# Editing a minibinder against a bacterial endo-polygalacturonase

Target, bacterial endo-polygalacturonase: MVSAAINRGDGLDDIRNITIRNIRGYCAGGHHIVRFLNASGLRIHDVLLDGLIDTSGSAKPGRAAIKIGDSNPRWGGVTPLGDTCRIVISNIMSRSQHTVLIAGSLSESIVSNVIKYDAEGPPITFESGEQNIRNVVFANLQGMPPAGE

Starting binder: GFAKNLENIVVEAEPNPDLEDGETNTIVFPAVTKLNDAEDEEDNEYRVPALIIEITKEGVGVVLGAMKVTYKEYKALKTPQDVLDKFREREG

Co-folded model of the target and the binder:
């Protein structure tokens, strides 16, 4: 079942006040499970993502359970600071190569209660060195250490 | 027409076990809004936010996406499928 109330705004151009929860996540074709994909100058804000468990069969290169922003010139380059804000992401379990992949700037947000398993690496990864992070809390994060050490 | 904004949405989509392996049911909620007021109409840009939900037998995918399109591109966006196709094309 899909539940959505379409277009109740006052004419603002933002994507806002979105709740995504209890996702049994799987992305056919190797794409990401939840994506925040906004071109520069377009805003995504006031989003709650609460509860995602990755049901994908194996870690695939480049796949993230959650990808925030983008750095592709076709989307206007690295998502600038201020365009993605007031995002709460919590209760995430993922076996994807990246669990939370930050590819653009992010501010006034919380990322918490994140477990990465099966694929080695940290629970938070960065795609580019040009994004800015401001006023973001990262808490209760568990990565997956290398096998044997 | 399209809606003007994407807001006040709760996503509660679930996998559909009746789908075949590899089958995807895609639901698209697009919006289209003029981004600026240029002197010539052909110089306007348009904001195209979309919520894209992909449902499979195994799980669900969600995209909160927003792209800018030119006037020419905007004129070609007639249906939600057109918006989805444009997102997929630009994503690569």

All structures and outcomes here are computed predictions, not experimental measurements.

## Design 1

The binder with Asn8 to His, Ile53 to Leu and Val62 to Glu is predicted to grip the target far less tightly. His8 loses a hydrogen bond to target Asn17, while position 53 makes no steady contact either way. Glu62 keeps its strand pairing but places a charge against the target's hydrophobic Ile20 and Val34. That is plausibly costly, though the edits cannot be separated. The starting binder remains the running best.

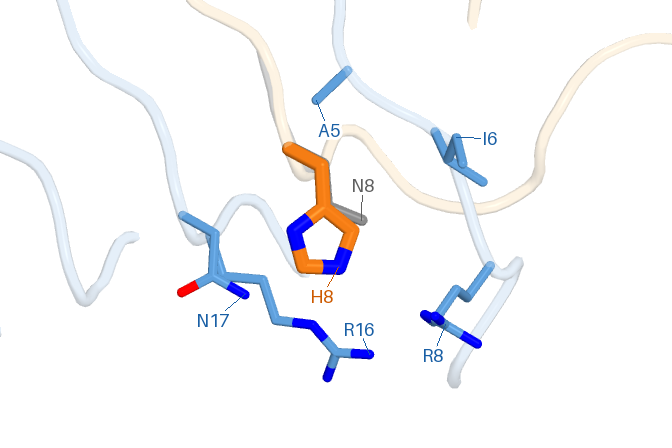
Asn8 to His near target Arg16 and Asn17, with the old side chain gray, the new one orange and target residues blue. In every panel, a dashed line is a polar contact in that particular model; the text goes by what most predictions agree on, which may be fewer bonds.

## Design 2

With Glu12 to Gln, Leu35 to Lys and Arg47 to Lys in place, predicted engagement is better than for the running best. Gln12 gives up a salt bridge to target Arg21. In a shifted pose, Lys35 and Lys47 both form new salt bridges with target Asp13. Positive charge may suit this acidic loop, but no single edit can take the credit here. All three are carried forward.

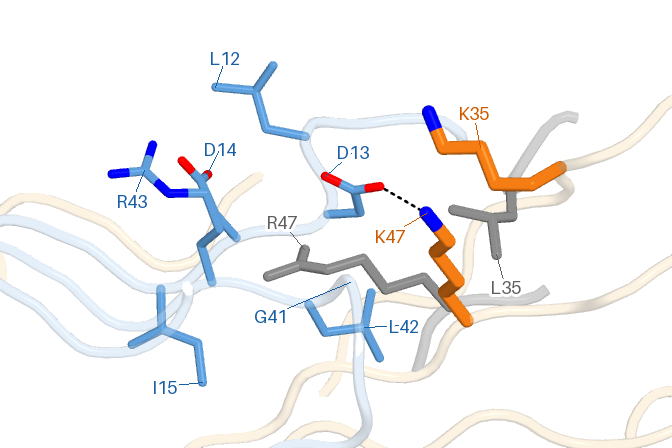
Arg47 to Lys and Leu35 to Lys beside target Leu12, Asp13, Asp14 and Leu42.

## Design 3

Changing binder Gly59 to Asp brings a large predicted loss in complex formation. Glycine only grazes target Arg24 and Tyr26. Aspartate rests against Tyr26, but the pose shifts and neighbouring binder Val60 loses its backbone hydrogen bond to Arg24. This loop may need glycine's small size or flexibility, and Gly59 stays.

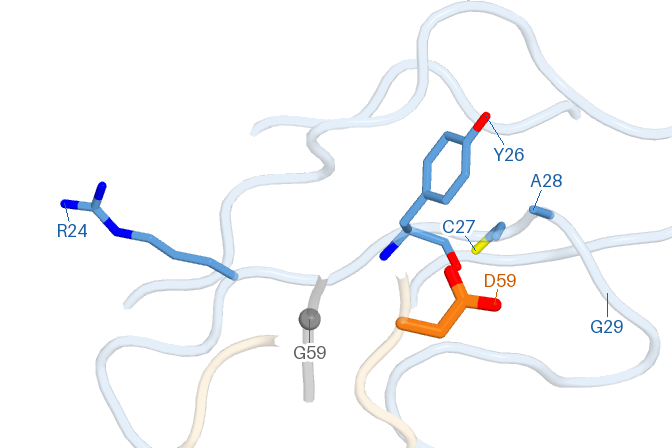
Gly59 to Asp near target Arg24 and Tyr26.

## Design 4

Together, Gly1 to Ser, Val10 to Leu and Leu77 to Val are predicted to reduce affinity. Little changes locally: position 1 loses a glancing contact with target Ile6, position 10 still lies against target Thr19, and position 77 keeps its backbone hydrogen bond to target Arg8. Contacts elsewhere come and go without clearly explaining the result. The edits are dropped.

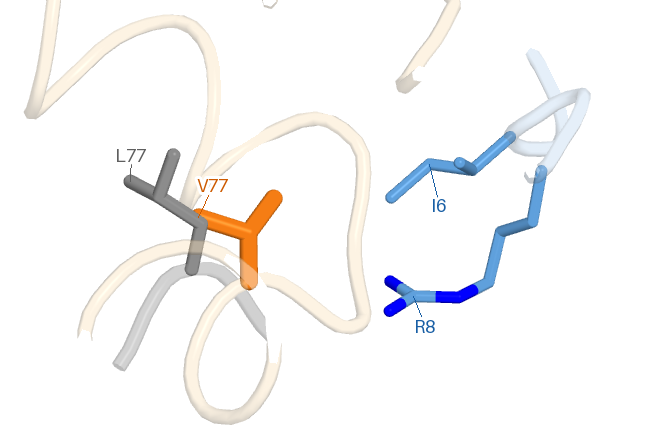
Leu77 to Val near target Ile6 and Arg8.

## Design 5

The computed effect of Leu6 to Tyr on affinity is strongly detrimental. Binder Leu6 nestles against target Ile15. Tyrosine keeps the backbone pairing with target Arg16 but loses that hydrophobic contact, and the pose shifts, with binder Asn5 leaving target Leu12. The ring probably fits poorly where leucine sits, so Leu6 is retained.

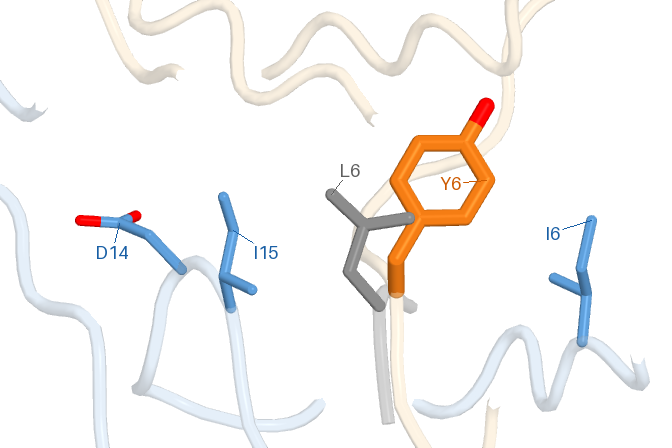
Leu6 to Tyr near target Asp14 and Ile15.

## Design 6

Relative to the running best, Lys47 to Arg gives a better predicted binder. Both side chains, on the binder's third strand, touch target Asp13 and Leu42 and form a salt bridge with Asp13. The contacts therefore do not explain the gain, although arginine's broader charged group may suit the site. Arg47, the starting residue, is restored, while Gln12 and Lys35 remain.

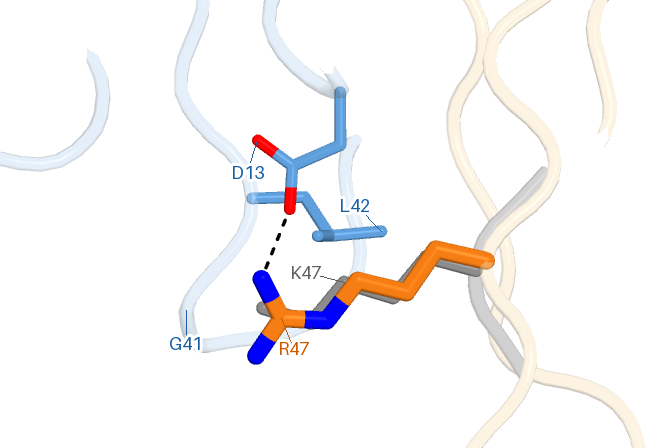
Lys47 to Arg beside target Asp13, Gly41 and Leu42.

## Design 7

The Gln12 to Glu form of the binder is expected to grip less tightly. Glutamine only brushes target Arg21 and Asn22, whereas glutamate regains the salt bridge with Arg21. Elsewhere, binder Glu91 loses contact with target Leu37, but the cause of the decline is unclear. An added salt bridge does not guarantee a better design, and Gln12 stays.

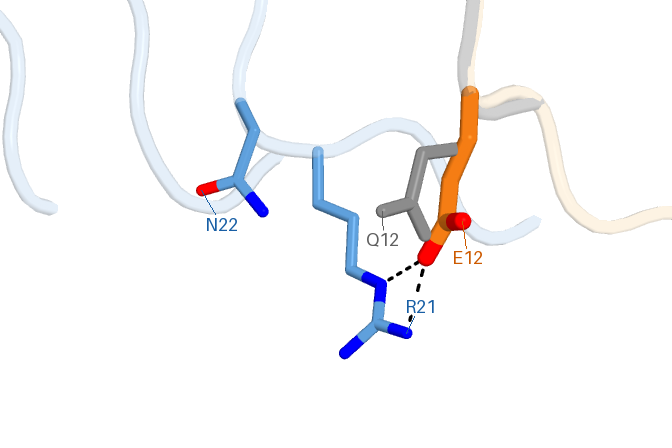
Gln12 to Glu near target Arg21 and Asn22.

## Design 8

With Arg47 to Glu in place, the modelled engagement is far worse than for the running best. The salt bridge to target Asp13 gives way to two negative charges close together, and target Leu42 loses contact with both position 47 and binder Lys68. Repulsion is the likely cause, consistent with both arginine and lysine pairing with this loop. Arg47 is kept.

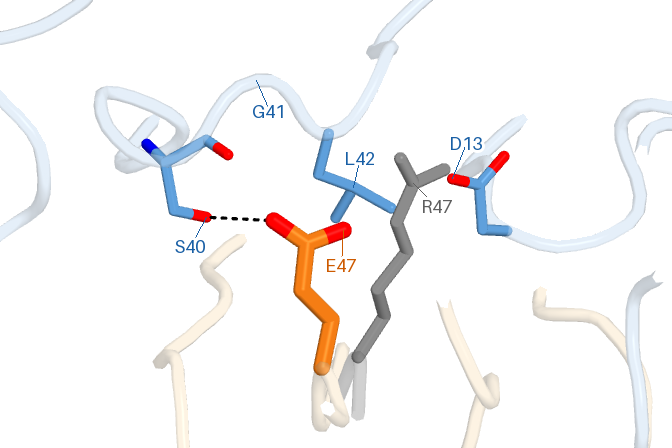
Arg47 to Glu beside target Asp13 and Leu42.

## Design 9

Combining Val62 to Arg, Tyr74 to Asp and Leu77 to Glu produces a large predicted loss, and the binder cannot be placed reliably on the target. Beforehand, Tyr74 and Leu77 have little or no target contact, while Val62 pairs with the target backbone and touches Ile20. A charge at position 62 is again suspect, but without a dependable pose or separate edits that is only a guess. None is kept.

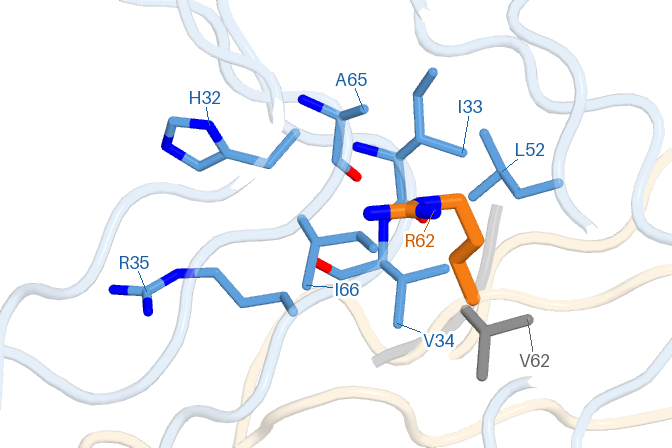
Val62 to Arg, with the variant laid onto the earlier pose, near target Ile33, Val34 and Arg35.

## Design 10

The variant carrying Phe2 to Met, Ala66 to Lys and Leu77 to Phe has much lower predicted affinity. Neither Met2 nor Phe77 contacts the target steadily. Lys66, on the binder's fourth strand, gains a salt bridge to target Asp13 but loses alanine's backbone pairing with target Ala39. The pose shifts, and binder Arg47 and Lys68 both leave target Leu42. Crowding by the long lysine is one possible reading, and the set is discarded.

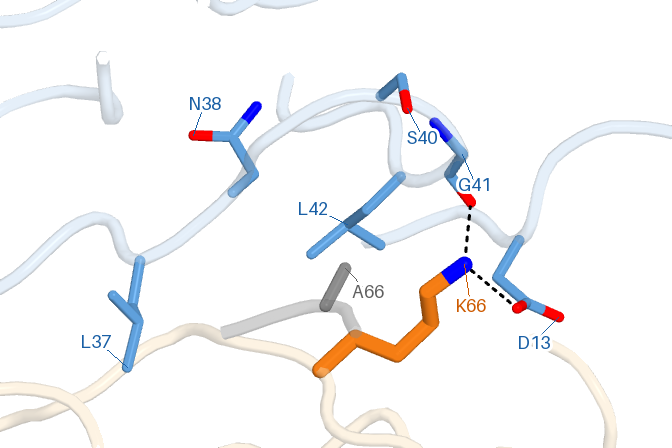
Ala66 to Lys among target Asp13, Leu37, Gly41 and Leu42.

## Design 11

For Val10 to Tyr, the expected effect on affinity is strongly unfavorable. On the binder's first strand, tyrosine keeps valine's contact with target Thr19 and also reaches Arg21, but adjacent binder Val11 loses a backbone hydrogen bond to Arg21. The larger side chain may disturb strand pairing, which would also fit the decline with leucine among the edits of Design 4. Val10 remains.

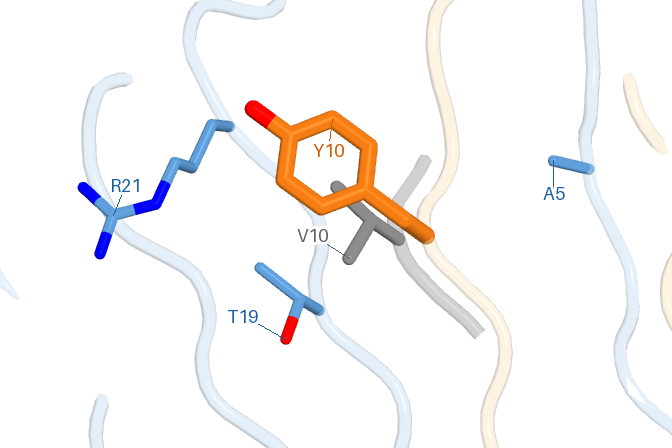
Val10 to Tyr beside target Thr19 and Arg21.

## Design 12

Compared with the running best, Gly61 to Val makes the binder a better predicted partner. Glycine, on the fourth strand, hardly reaches target Ile33, whereas valine sits against it. Valine adds hydrophobic surface and generally favors strand geometry, which may outweigh the lost contact between binder Val62 and target Ile20. Val61 is carried forward.

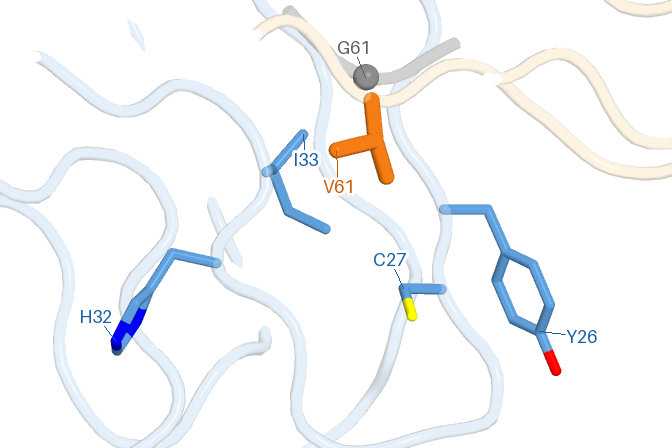
Gly61 to Val near target Tyr26, His32 and Ile33.

## Design 13

The Lys35 to Leu form is predicted to hold the target less tightly. In the running best, Lys35 now lies against target Leu12, while leucine makes no steady contact. The pose shifts, and binder Arg47 trades its current salt bridge with target Asp14 for one with Asp13, also losing target Gly41 and Leu42. Lysine's reach and charge may help seat the binder along this acidic loop, and it stays.

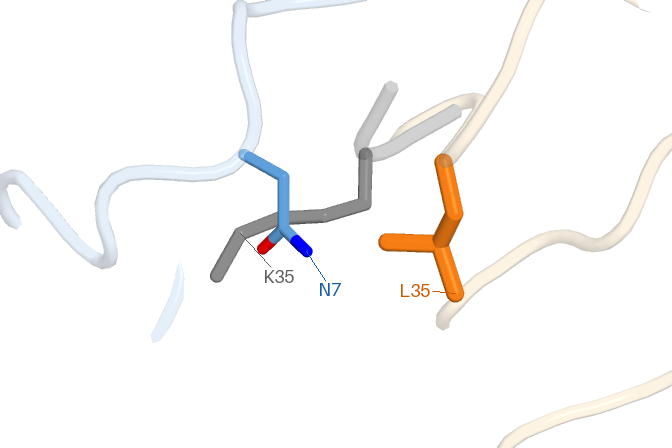
Lys35 to Leu, with the old binder laid onto the new pose and target Asn7 drawn.

## Design 14

With Glu7 to Tyr in place, the target is engaged less well in the prediction. Tyrosine still lies against target Arg16 but cannot replace glutamate's salt bridge. Binder Leu6, Arg47 and Pro49 also lose interactions with target Asp14. The charge pair probably helps position this stretch of the binder, so Glu7 is retained.

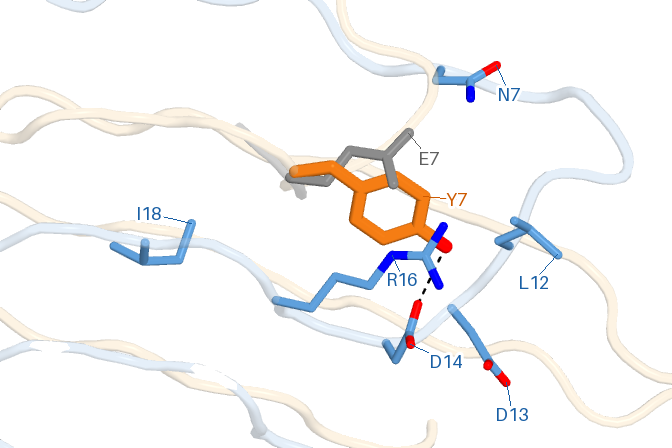
Glu7 to Tyr near target Asp14 and Arg16.

## Design 15

Val62 to Ile makes essentially no difference to predicted complex formation. Isoleucine preserves the backbone pairing with target Ile33 and Arg35 and adds contacts with Ile20 and Ile23. The site seems to tolerate a slightly larger branched hydrophobic residue without rewarding it. The running best keeps Val62.

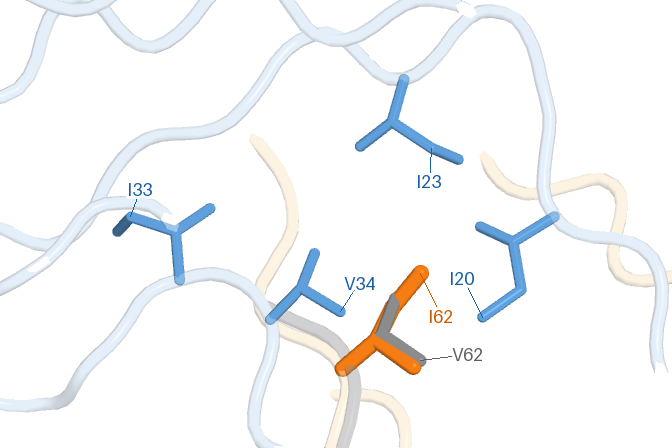
Val62 to Ile among target Ile20, Ile23, Ile33 and Val34.

## Design 16

Made together, Glu7 to Asp, Glu14 to Val and Ala50 to Gly sharply reduce computed affinity. Asp7 keeps the salt bridge to target Arg16 and gains a hydrogen bond to target Asn17, while binder Asn8 loses its own. Positions 14 and 50 have at most faint target contacts. The pose shifts and binder Arg47 loses target Asp14. The shorter acid could be responsible, as could glycine loosening the third strand. All three edits are dropped.

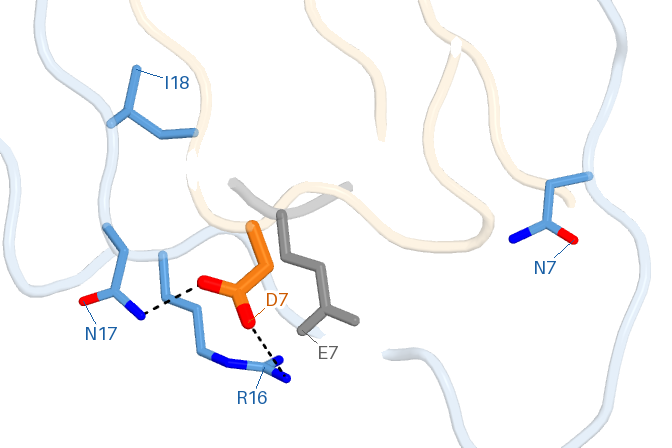
Glu7 to Asp near target Arg16 and Asn17.

## Design 17

The predicted effect of Leu6 to Lys on affinity is detrimental. Leucine's contact with target Ile15 and backbone pairing with Asp14 and Arg16 disappear, leaving lysine just grazing Asn17. Binder Glu7 and Asn8 also lose their bonds to target Arg16. Taken with the tyrosine result, this suggests that leucine's aliphatic shape anchors the segment. Leu6 stays.

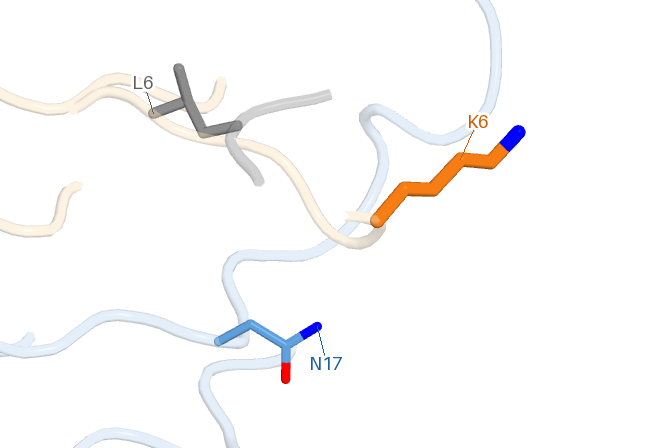
Leu6 to Lys, with the old binder laid onto the new pose and target Asn17 drawn.

## The resulting binder

The overall best is Design 12, which differs from the start by Glu12 to Gln, Leu35 to Lys and Gly61 to Val. Its interface is confidently modelled, and it is predicted to bind far better than the starting binder.

Final binder: GFAKNLENIVVQAEPNPDLEDGETNTIVFPAVTKKNDAEDEEDNEYRVPALIIEITKEGVVVVLGAMKVTYKEYKALKTPQDVLDKFREREG

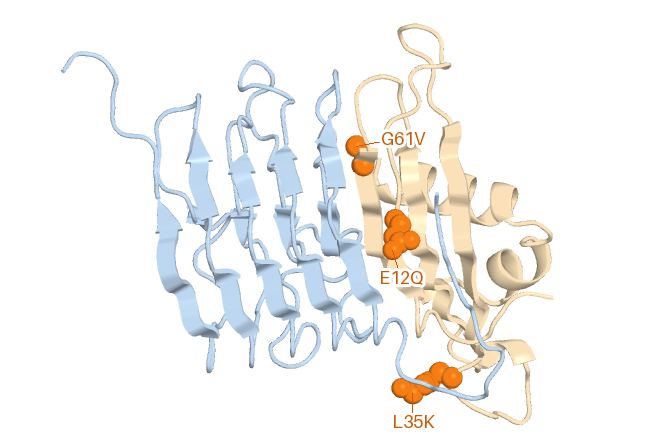
The final complex, with the target pale blue, the binder pale orange and side chains that differ from the start as orange spheres.

## What this target wants

The predictions favor backbone pairing along two binder segments: residues 6 to 11 with target Asp14 to Thr19, and residues 60 to 66 with target Arg24, Tyr26 and the stretch from Ile33 to Ala39. Modest hydrophobic side chains suit these segments: Leu6 against target Ile15, Val10 against Thr19, Val61 against Ile33, and valine or isoleucine at 62. Binder Leu64 sits in a hydrophobic cluster including target Ile18, Ile20 and Phe36, and binder Met67, Phe87 and Arg90 surround target Trp75, though none of these is tested by an edit.

Around that core, the predictions favor arginine at 47 and lysine at 35 by the target's acidic loop, glutamate at 7 against target Arg16, glutamine over glutamate at 12, and glycine over aspartate at 59. They argue against an acid at 47, tyrosine at 6, 7 or 10, and lysine at 6. Charges at 62 and a long side chain at 66 also look risky, although these appear only alongside other edits. Above all, they favor preserving the strand pairing, since a new contact seldom makes up for disturbing it.